Biochemist: The target is a GIY-YIG domain-containing protein from Alphaproteobacteria, possibly a single domain of it: MAHDNSRTYFVYILASKPRGTLYVGVTNSILTRIEQHRAGIGSAFTKRYGVHTLVWLELHSAITLAIQREKTIKHYTRDWKINLIERENPHWLDLYPTLPGAAPTPPDPTR

The starting design is a 79-residue minibinder: DNKLLKEFEKEFKKLEKKLKKEAGENLKKVKKQFKNLRKMLKDEKDRKKMKKIYKEYRSRGVKAKTLVHFFYFIAIILN

Structure prediction before any mutation:
């Protein structure tokens, strides 16, 4: 069965590195959305600043609550965003490799 | 192992309560999702795989709430 469950919503945070540049988003298609960001087609911001590591996420069953939560977190100070992440993921581990169907990120070919 | 299982179940119940509270008109669907997820967690192969990932990430410092939210997501995708 394909995943027709559009009623699950994800607020997420990407980081370029521990305590680096942060991106807050909301989606109902987290695997697809994260893969777009990692491929450089998710947004101009995440492409420009290399913001690809999934370091935090939170589930919601109502779109309005997910959007409100995303907006609230976007308006946190940088320190508050960092504290939110470190409360649950103090070493900034990439959560993406644990997703079903996740592809390994190839090594960066640039030298 | 029993301490990790109790930790997981505690956070899983918190997530269930949160999503049911948020659900509104979608409550019936959320209840069905949790019924299916509990069925998957009784499967020995799925439970063993999830337990391995849970232990690894917990040992590397990721807290239980994040991992439980993550496993709910994984279970939904696999259904």
């Amino acid at each position: 069965m394909a995943h027709d469950n559009s009623r699950t919503y994800f607020v997420y945070i990407l980081a370029s590195k521990p305590r680096g540049t942060l991106y807050v988003g909301v989606t109902n298609s987290i695997l697809t959305r994260i893969e777009q960001h990692r491929a450089g087609i998710g947004s101009a911001f995440t492409k420009r600043y290399g913001v690809h590591t999934l370091v935090w996420l939170e589930l919601h069953s109502a779109i309005t609550l997910a959007i409100q939560r995303e907006k609230t977190i976007k308006h946190y100070t940088r320190d508050w965003k960092i504290n939110l992440i470190e409360r649950e993921n103090p070493h900034w581990l990439d959560l993406y490799p644990t997703l079903p169907g996740a592809a390994p990120t190839p090594p960066d070919p640039t030298r | 192992d029993n301490k990790l299982l109790k930790e997981f179940e505690k956070e899983f119940k918190k997530l269930e309560k949160k999503l049911k509270k948020e659900a509104g008109e979608n409550l019936k669907k959320v209840k069905k999702q949790f019924k299916n997820l509990r069925k998957m967690l009784k499967d020995e192969k799925d439970r063993k795989k999830m337990k391995k990932i849970y232990k690894e990430y917990r040992s590397r410092g990721v807290k239980a709430k994040t991992l439980v939210h993550f496993f709910y997501f994984i279970a939904i995708i696999l259904n």

Where do they meet?

Structural biologist: The helical binder lies against target strands carrying Phe10 and Leu57 through His60. Around them, the target offers a polar loop at Arg7, helical Ile30 and Leu31, acidic Glu88, and a largely hydrophobic stretch from Leu93 to Pro100. These structures and outcomes are all computed, with a prediction model's interface score, rather than an assay, deciding each comparison.

Biochemist: Call the best design so far the baseline. What happens in the first trial, with the binder mutations Arg60Glu/Val62Leu?

Structural biologist: Arg60 in helix 3 and Val62 in the following loop both rest on target Leu93. Computed binding goes down sharply, and the start remains the baseline. The model cannot place the variant reliably. Charge reversal or a larger loop residue might disturb the fit around Leu93, but their effects cannot be separated.

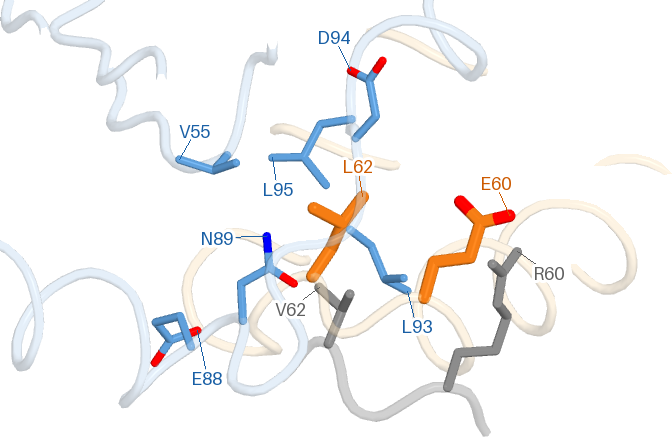
Arg60Glu/Val62Leu is overlaid on the earlier pose, with old side chains gray, new ones orange, and target residues including Glu88, Leu93 and Leu95 blue. The close-ups each come from a single predicted structure, whose polar contacts are dashed; only those that persist from model to model count as bonds in the text.

Biochemist: What about Leu19Ile?

Structural biologist: Leu19 in helix 1 touches target Leu59, His60 and Ser61, and its backbone hydrogen-bonds to Ser61. Predicted affinity decreases, so leucine stays. Isoleucine keeps those contacts, and binder Phe73 even reaches target Pro100, so the contacts do not explain the drop. Possibly a beta-branched side chain suits this helix less well.

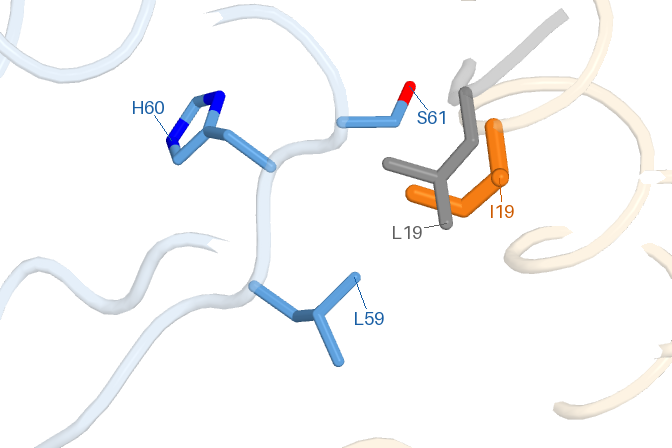
Leu19Ile is shown beside target Leu59, His60 and Ser61.

Biochemist: And Lys29Val/Phe73Glu?

Structural biologist: Lys29 in helix 2 lies against the similarly charged target Arg7, while Phe73 in helix 4 contacts target Phe10, Ile30, Leu31 and Leu99. The pair is far inferior by the score and is dropped. No dependable pose emerges. Burying a carboxylate in that hydrophobic patch is a plausible cost, though neither mutation is isolated.

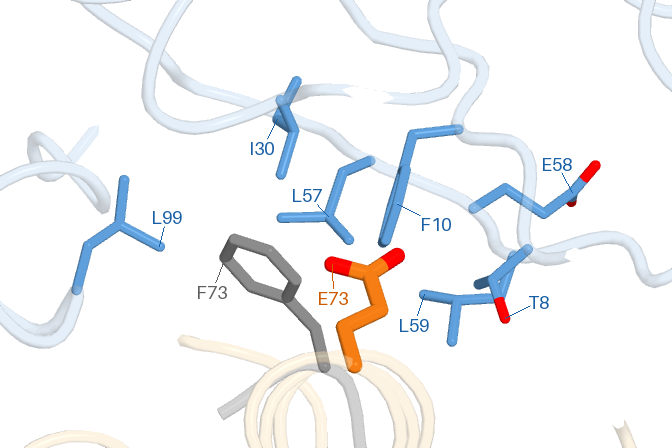
Phe73Glu is overlaid on the earlier pose near target Phe10, Ile30 and Leu99.

Biochemist: How does Asn26Tyr/Gln33Ile fare?

Structural biologist: In helix 2, Asn26 touches and hydrogen-bonds to target Arg7, and Gln33 grazes target Asn5 and Thr8. Computed binding is about the same, so the baseline stands. Tyrosine leans on Arg7 without the hydrogen bond, isoleucine stays peripheral, and binder Tyr72 picks up target Thr8. That hydrogen bond appears replaceable.

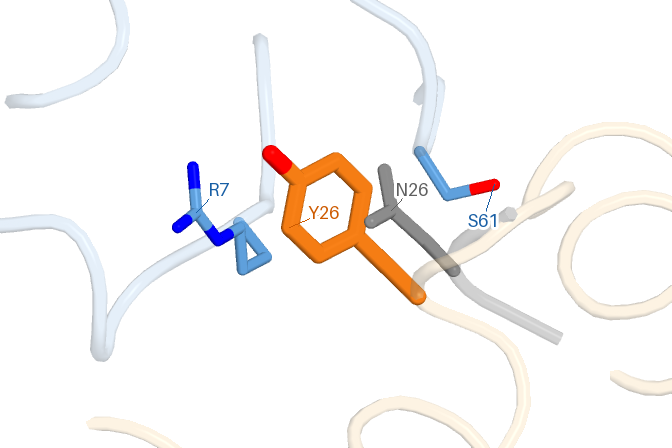
Asn26Tyr appears with target Arg7 and Ser61.

Biochemist: What does Phe73Thr do?

Structural biologist: It removes the ring that contacts target Phe10, Ile30, Leu31 and Leu99. Predicted affinity increases greatly, and this becomes the baseline. Threonine touches only Phe10, so added contact is not the explanation. The ring may be too bulky for helix 4 to seat comfortably, whereas a small, uncharged side chain fits.

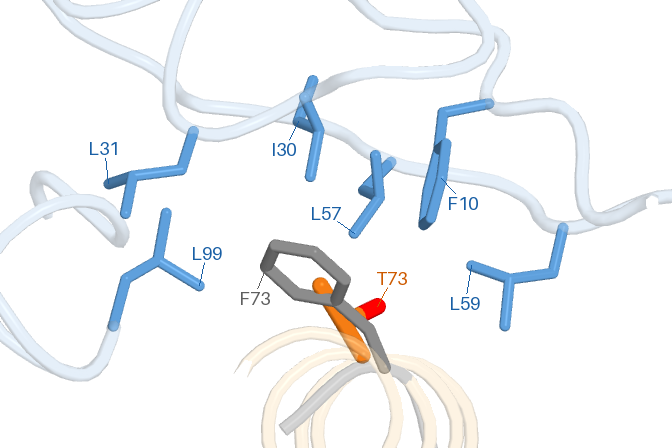
Phe73Thr is shown among target Phe10, Ile30, Leu31 and Leu99.

Biochemist: What comes of Ala23Ser/Ile77Val?

Structural biologist: The backbone of Ala23 in helix 1 hydrogen-bonds to target Ser61, and Ile77 in helix 4 meets target Leu31, Leu99 and Pro100. By the model, this variant is much less likely to bind, and it is set aside. Serine keeps the backbone bond, but valine reaches only Pro100, although binder Thr66 gains contact with target Leu95. Lost hydrophobic reach, serine's weaker helix preference, or both could be responsible.

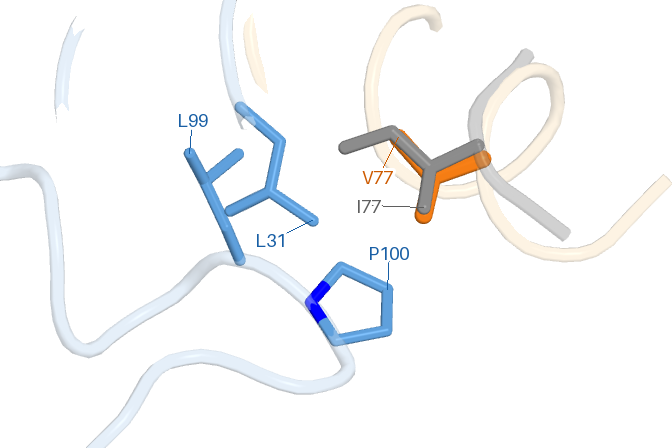
Ile77Val is drawn with target Leu31, Leu99 and Pro100.

Biochemist: And Leu19Asn/Asn26Asp?

Structural biologist: Leu19 lies along target Leu59, His60 and Ser61, and Asn26 rests on target Arg7. Computed binding goes down steeply, so neither mutation is kept. The pose is too uncertain to read contacts from. A polar replacement for leucine may undermine the packing of helix 1, but the aspartate could also contribute.

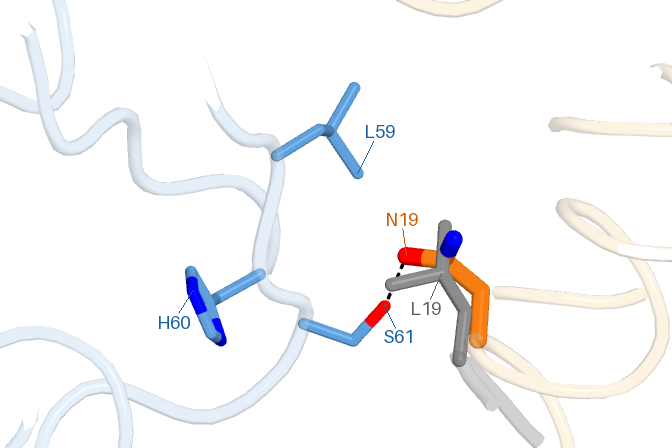
Leu19Asn appears beside target Leu59, His60 and Ser61.

Biochemist: What about Gly61Leu/His69Tyr?

Structural biologist: Gly61, in the loop before helix 4, skims target Glu88, Pro90 and His91. His69 in helix 4 sits on target Glu58 and Leu59, hydrogen-bonding to the Leu59 backbone. The variant is far inferior by the score and is discarded. It has no trustworthy placement. Leucine might strain a turn that suits glycine, or tyrosine might crowd the target strand.

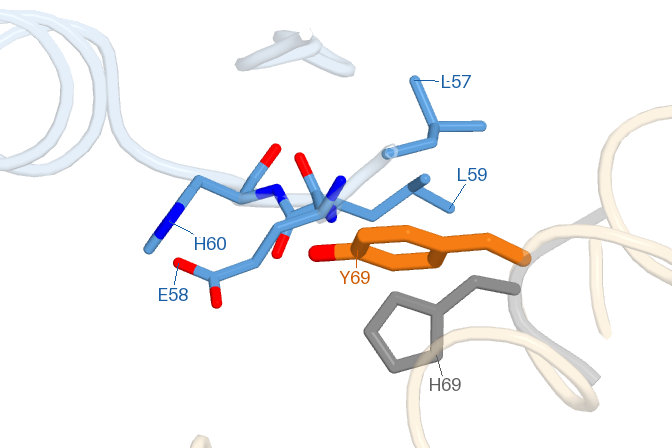
His69Tyr is overlaid on the earlier pose beside target Leu57 through His60.

Biochemist: How does Lys29Glu compare?

Structural biologist: In this baseline, Lys29 hydrogen-bonds to the backbone of target Asn5 and sits near positive Arg7. Predicted affinity hardly moves, and lysine stays. Glutamate only brushes target Asn5, Ser6 and Arg7. Relief of repulsion may offset the lost bond, or this edge may simply matter little.

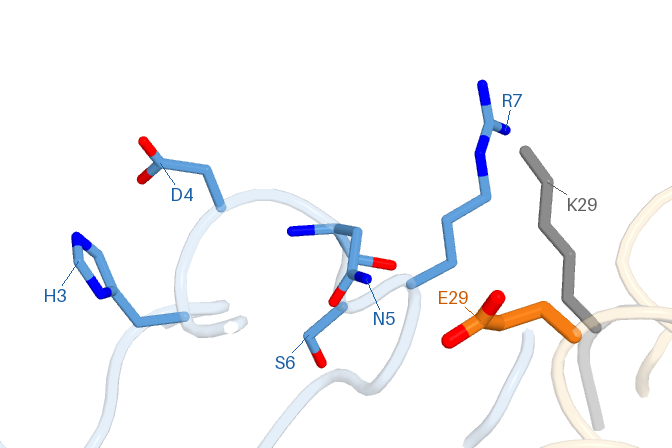
Lys29Glu is shown with target Asn5, Ser6 and Arg7.

Biochemist: And Lys63Ser?

Structural biologist: Lys63, in the loop before helix 4, lies against target Glu88, and their backbones share a hydrogen bond. Computed binding goes up, so Lys63Ser joins Phe73Thr in the baseline. Serine keeps those contacts and adds a side-chain hydrogen bond to Glu88. Its short hydroxyl probably pins the loop well enough to outweigh losses nearby: binder Lys65 stops packing against Glu88, Thr66 loses its backbone bond to it, and Tyr57 loses a bond to the target's Asp94 backbone.

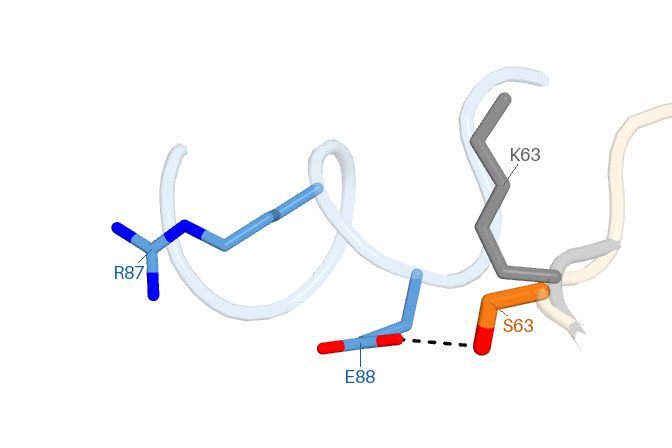
Lys63Ser is drawn beside target Arg87 and Glu88.

Biochemist: What happens with Glu22Tyr/Lys29Asn?

Structural biologist: Glu22 in helix 1 touches target His60 and Leu65 and hydrogen-bonds to His60 and the Ser61 backbone. Lys29 contacts target Asn5 and Arg7. The variant is level by the score and is not adopted. Tyrosine keeps only Leu65, asparagine rests on Arg7, and binder Lys18 loses its bonds to target Leu59 and His60. New bonds from binder Asn26 and Tyr57 to the target backbone, at Arg7 and Asp94 respectively, may compensate.

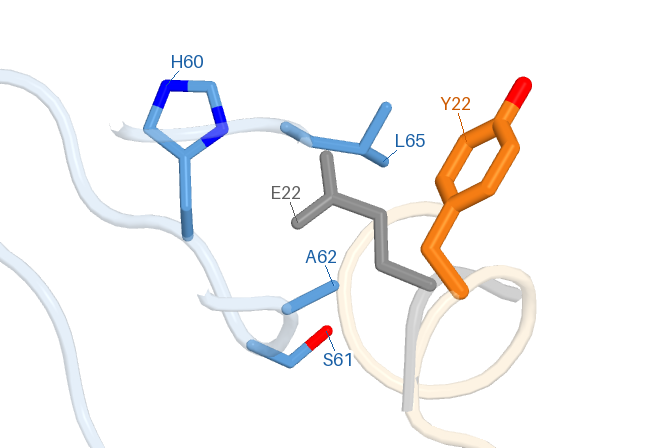
Glu22Tyr appears with target His60, Ser61 and Leu65.

Biochemist: What about Tyr57Gln?

Structural biologist: Tyr57 in helix 3 covers target Leu93, Leu95 and Thr98. By the model, the variant is about as likely to bind, and the baseline holds. Glutamine makes only glancing contact with Leu93 and Thr98, suggesting that the ring's packing is dispensable here.

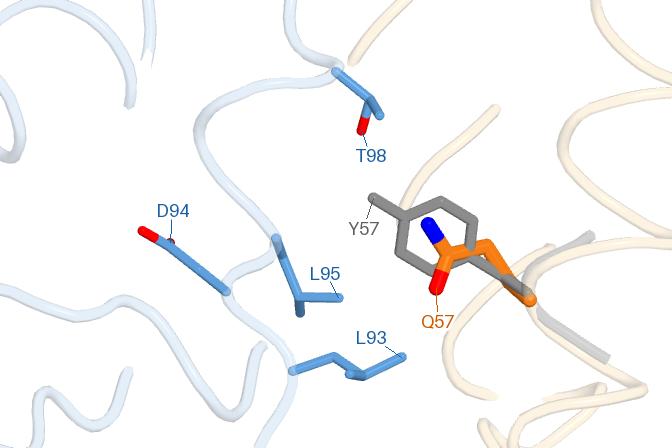
Tyr57Gln is shown near target Leu93, Leu95 and Thr98.

Biochemist: And Ile74Trp?

Structural biologist: Ile74 in helix 4 rests on target Pro100. Computed binding is essentially unchanged, so the baseline is too. Tryptophan keeps Pro100 and hydrogen-bonds to the target's Thr98 backbone. Binder Val62 gains target Leu95 while binder Ile77 loses target Leu99, so the changes may cancel.

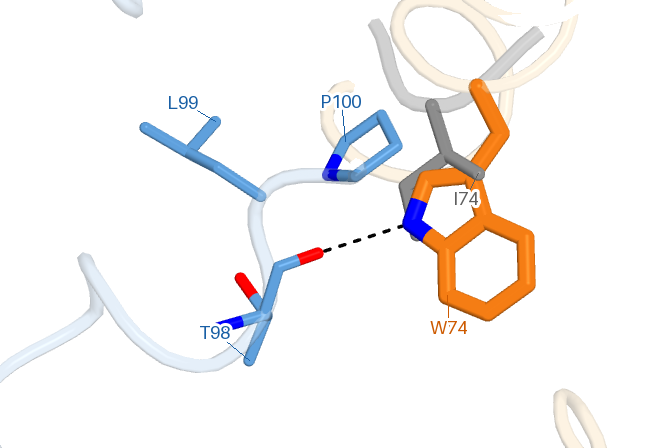
Ile74Trp is drawn with target Thr98, Leu99 and Pro100.

Biochemist: How does Phe70Ile/Ile74Trp fare?

Structural biologist: Phe70 in helix 4 contacts target Leu57, Leu95, Thr98 and Leu99, with Ile74 a turn away on target Pro100. Predicted affinity increases, and both mutations enter the baseline. Ile70 touches just Leu95 and Thr98, while Trp74 again meets Pro100 and bonds to the Thr98 backbone. Among other shifts, binder Lys65 gains a salt bridge to target Glu88, and binder Leu19 leaves target Leu59. Since Ile74Trp alone is neutral, Phe70Ile appears to make the difference, although it may need the tryptophan. Less bulk at position 70 could let the helix and its new ring settle better.

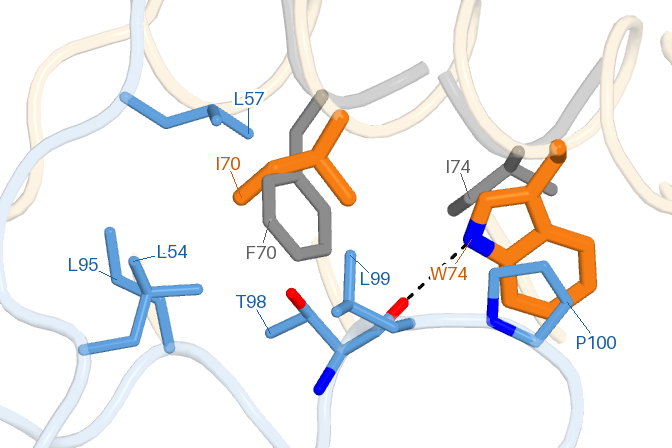
Phe70Ile/Ile74Trp appears among target Leu57, Leu95, Thr98, Leu99 and Pro100.

Biochemist: What comes of Lys20Leu/Lys29Glu?

Structural biologist: Lys20 in helix 1 has no consistent target contact, and Lys29 now only grazes target Asn5 and Arg7. Computed binding holds steady, and neither is carried forward. Leucine finds no partner, glutamate skims target Ser6 and Arg7, and binder Lys65 loses its bridge to target Glu88. Both mutated positions seem peripheral.

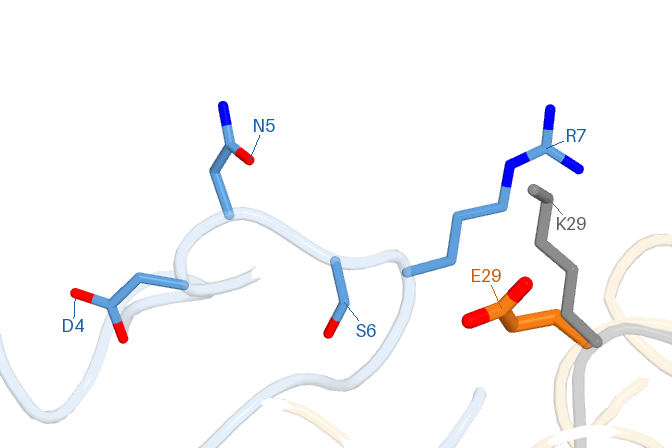
Lys29Glu is shown beside target Asp4 through Arg7.

Biochemist: And Lys29Glu/His69Ala?

Structural biologist: Lys29 lightly touches the target's Arg7 loop, while His69 lies on target Glu58 and Leu59 and bonds to the latter's backbone. The score is about even, leaving the baseline in place. Glutamate hardly reaches Arg7, and alanine keeps only the Leu59 packing. Binder Lys65 loses its salt bridges and Lys18 its bond to target His60, while binder Leu19 regains Leu59. The contacts do not explain this tolerance well, but histidine seems unnecessary in this setting.

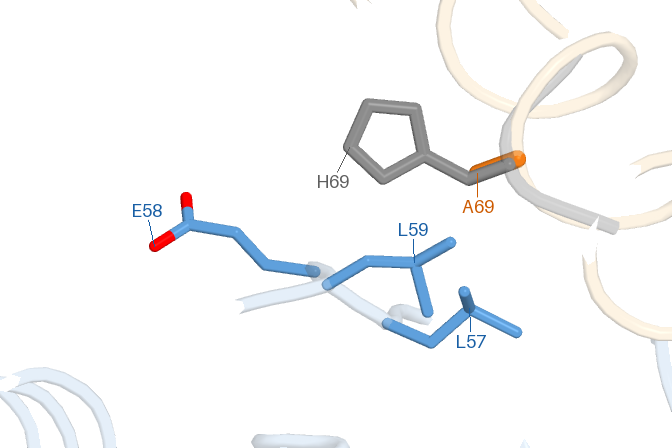
His69Ala is drawn with target Leu57, Glu58 and Leu59.

Biochemist: What does Glu25Lys do?

Structural biologist: Glu25, in the loop between helices 1 and 2, makes no lasting contact with the target. Predicted affinity stays similar, and glutamate is retained. Lysine brings a positive charge near target Arg7, and binder Lys65 loses its bridge to target Glu88. Solvent may screen the repulsion at this edge.

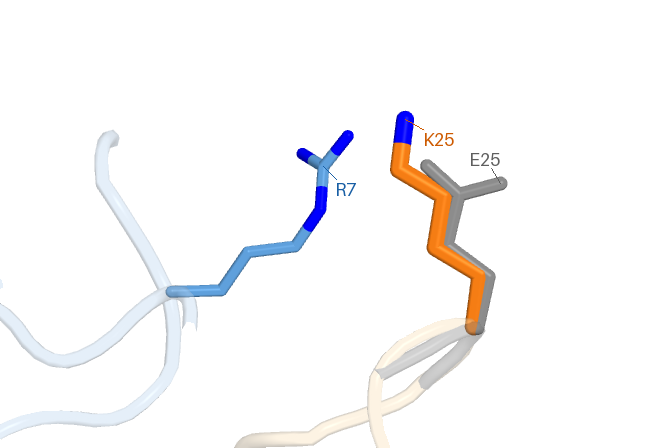
Glu25Lys appears near target Arg7.

Biochemist: What about Lys29Asn/Tyr72Trp?

Structural biologist: Lys29 brushes target Asn5 and Arg7, and Tyr72 in helix 4 rests on target Thr8 and Leu59. The model finds binding about equally likely, so the baseline stands. Asparagine remains marginal, and tryptophan keeps only Leu59. Binder Asn26 gains a bond to the Arg7 backbone and binder Ile76 meets target Phe10, perhaps balancing the loss of the Thr8 contact and of the binder's bridge to target Glu88.

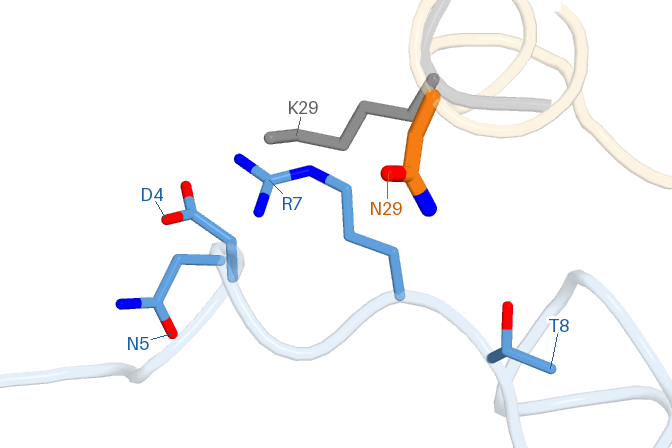
Lys29Asn is shown with target Asn5, Arg7 and Thr8.

Biochemist: And Glu25Asp?

Structural biologist: Glu25 has no regular partner on the target. Computed binding is much the same, and the mutation is not kept. The shorter aspartate has no partner either. Binder Lys65 again loses its bridge to target Glu88, which suggests that this bridge contributes little.

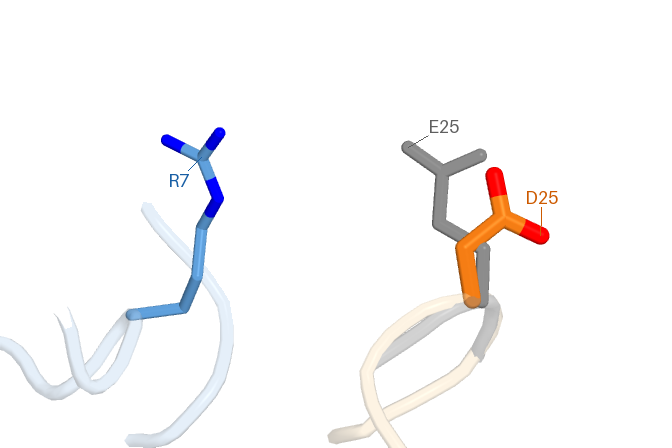
Glu25Asp is drawn near target Arg7.

Biochemist: Which design ranks highest overall?

Structural biologist: The one carrying Lys63Ser/Phe70Ile/Phe73Thr/Ile74Trp, which is far superior to the start by the score: DNKLLKEFEKEFKKLEKKLKKEAGENLKKVKKQFKNLRKMLKDEKDRKKMKKIYKEYRSRGVSAKTLVHIFYTWAIILN

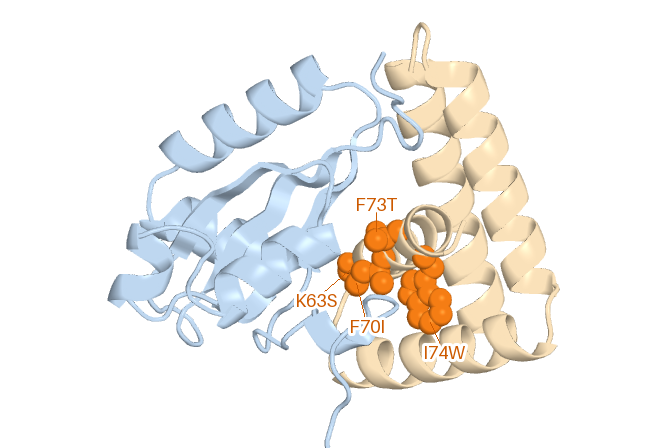
The whole final complex shows the target in pale blue and the binder in pale orange, with side chains that differ from the start as orange spheres.

Biochemist: So what does this target want from a binder?

Structural biologist: The predictions favor modest side chains where helix 4 meets the hydrophobic surface: small, uncharged Thr73 against target Phe10, and Ile70 against target Leu95 and Thr98, accompanied by Trp74 on target Pro100. They also favor a short hydrogen-bond donor, Ser63, at target Glu88, and leucine at binder position 19 beside target His60 and Ser61.

They argue against phenylalanine at 73 and isoleucine at 19. Evidence from paired mutations, which is less certain, discourages glutamate at 73, tyrosine at 69, shortening Ile77, or altering the binder's Arg60 to Val62 turn. Binder positions 25, 29 and 57 tolerate the single substitutions tried, and placing acidic residues near target Arg7 brings no predicted gain. Overall, the model appears to reward a comfortable fit more than extra contacts.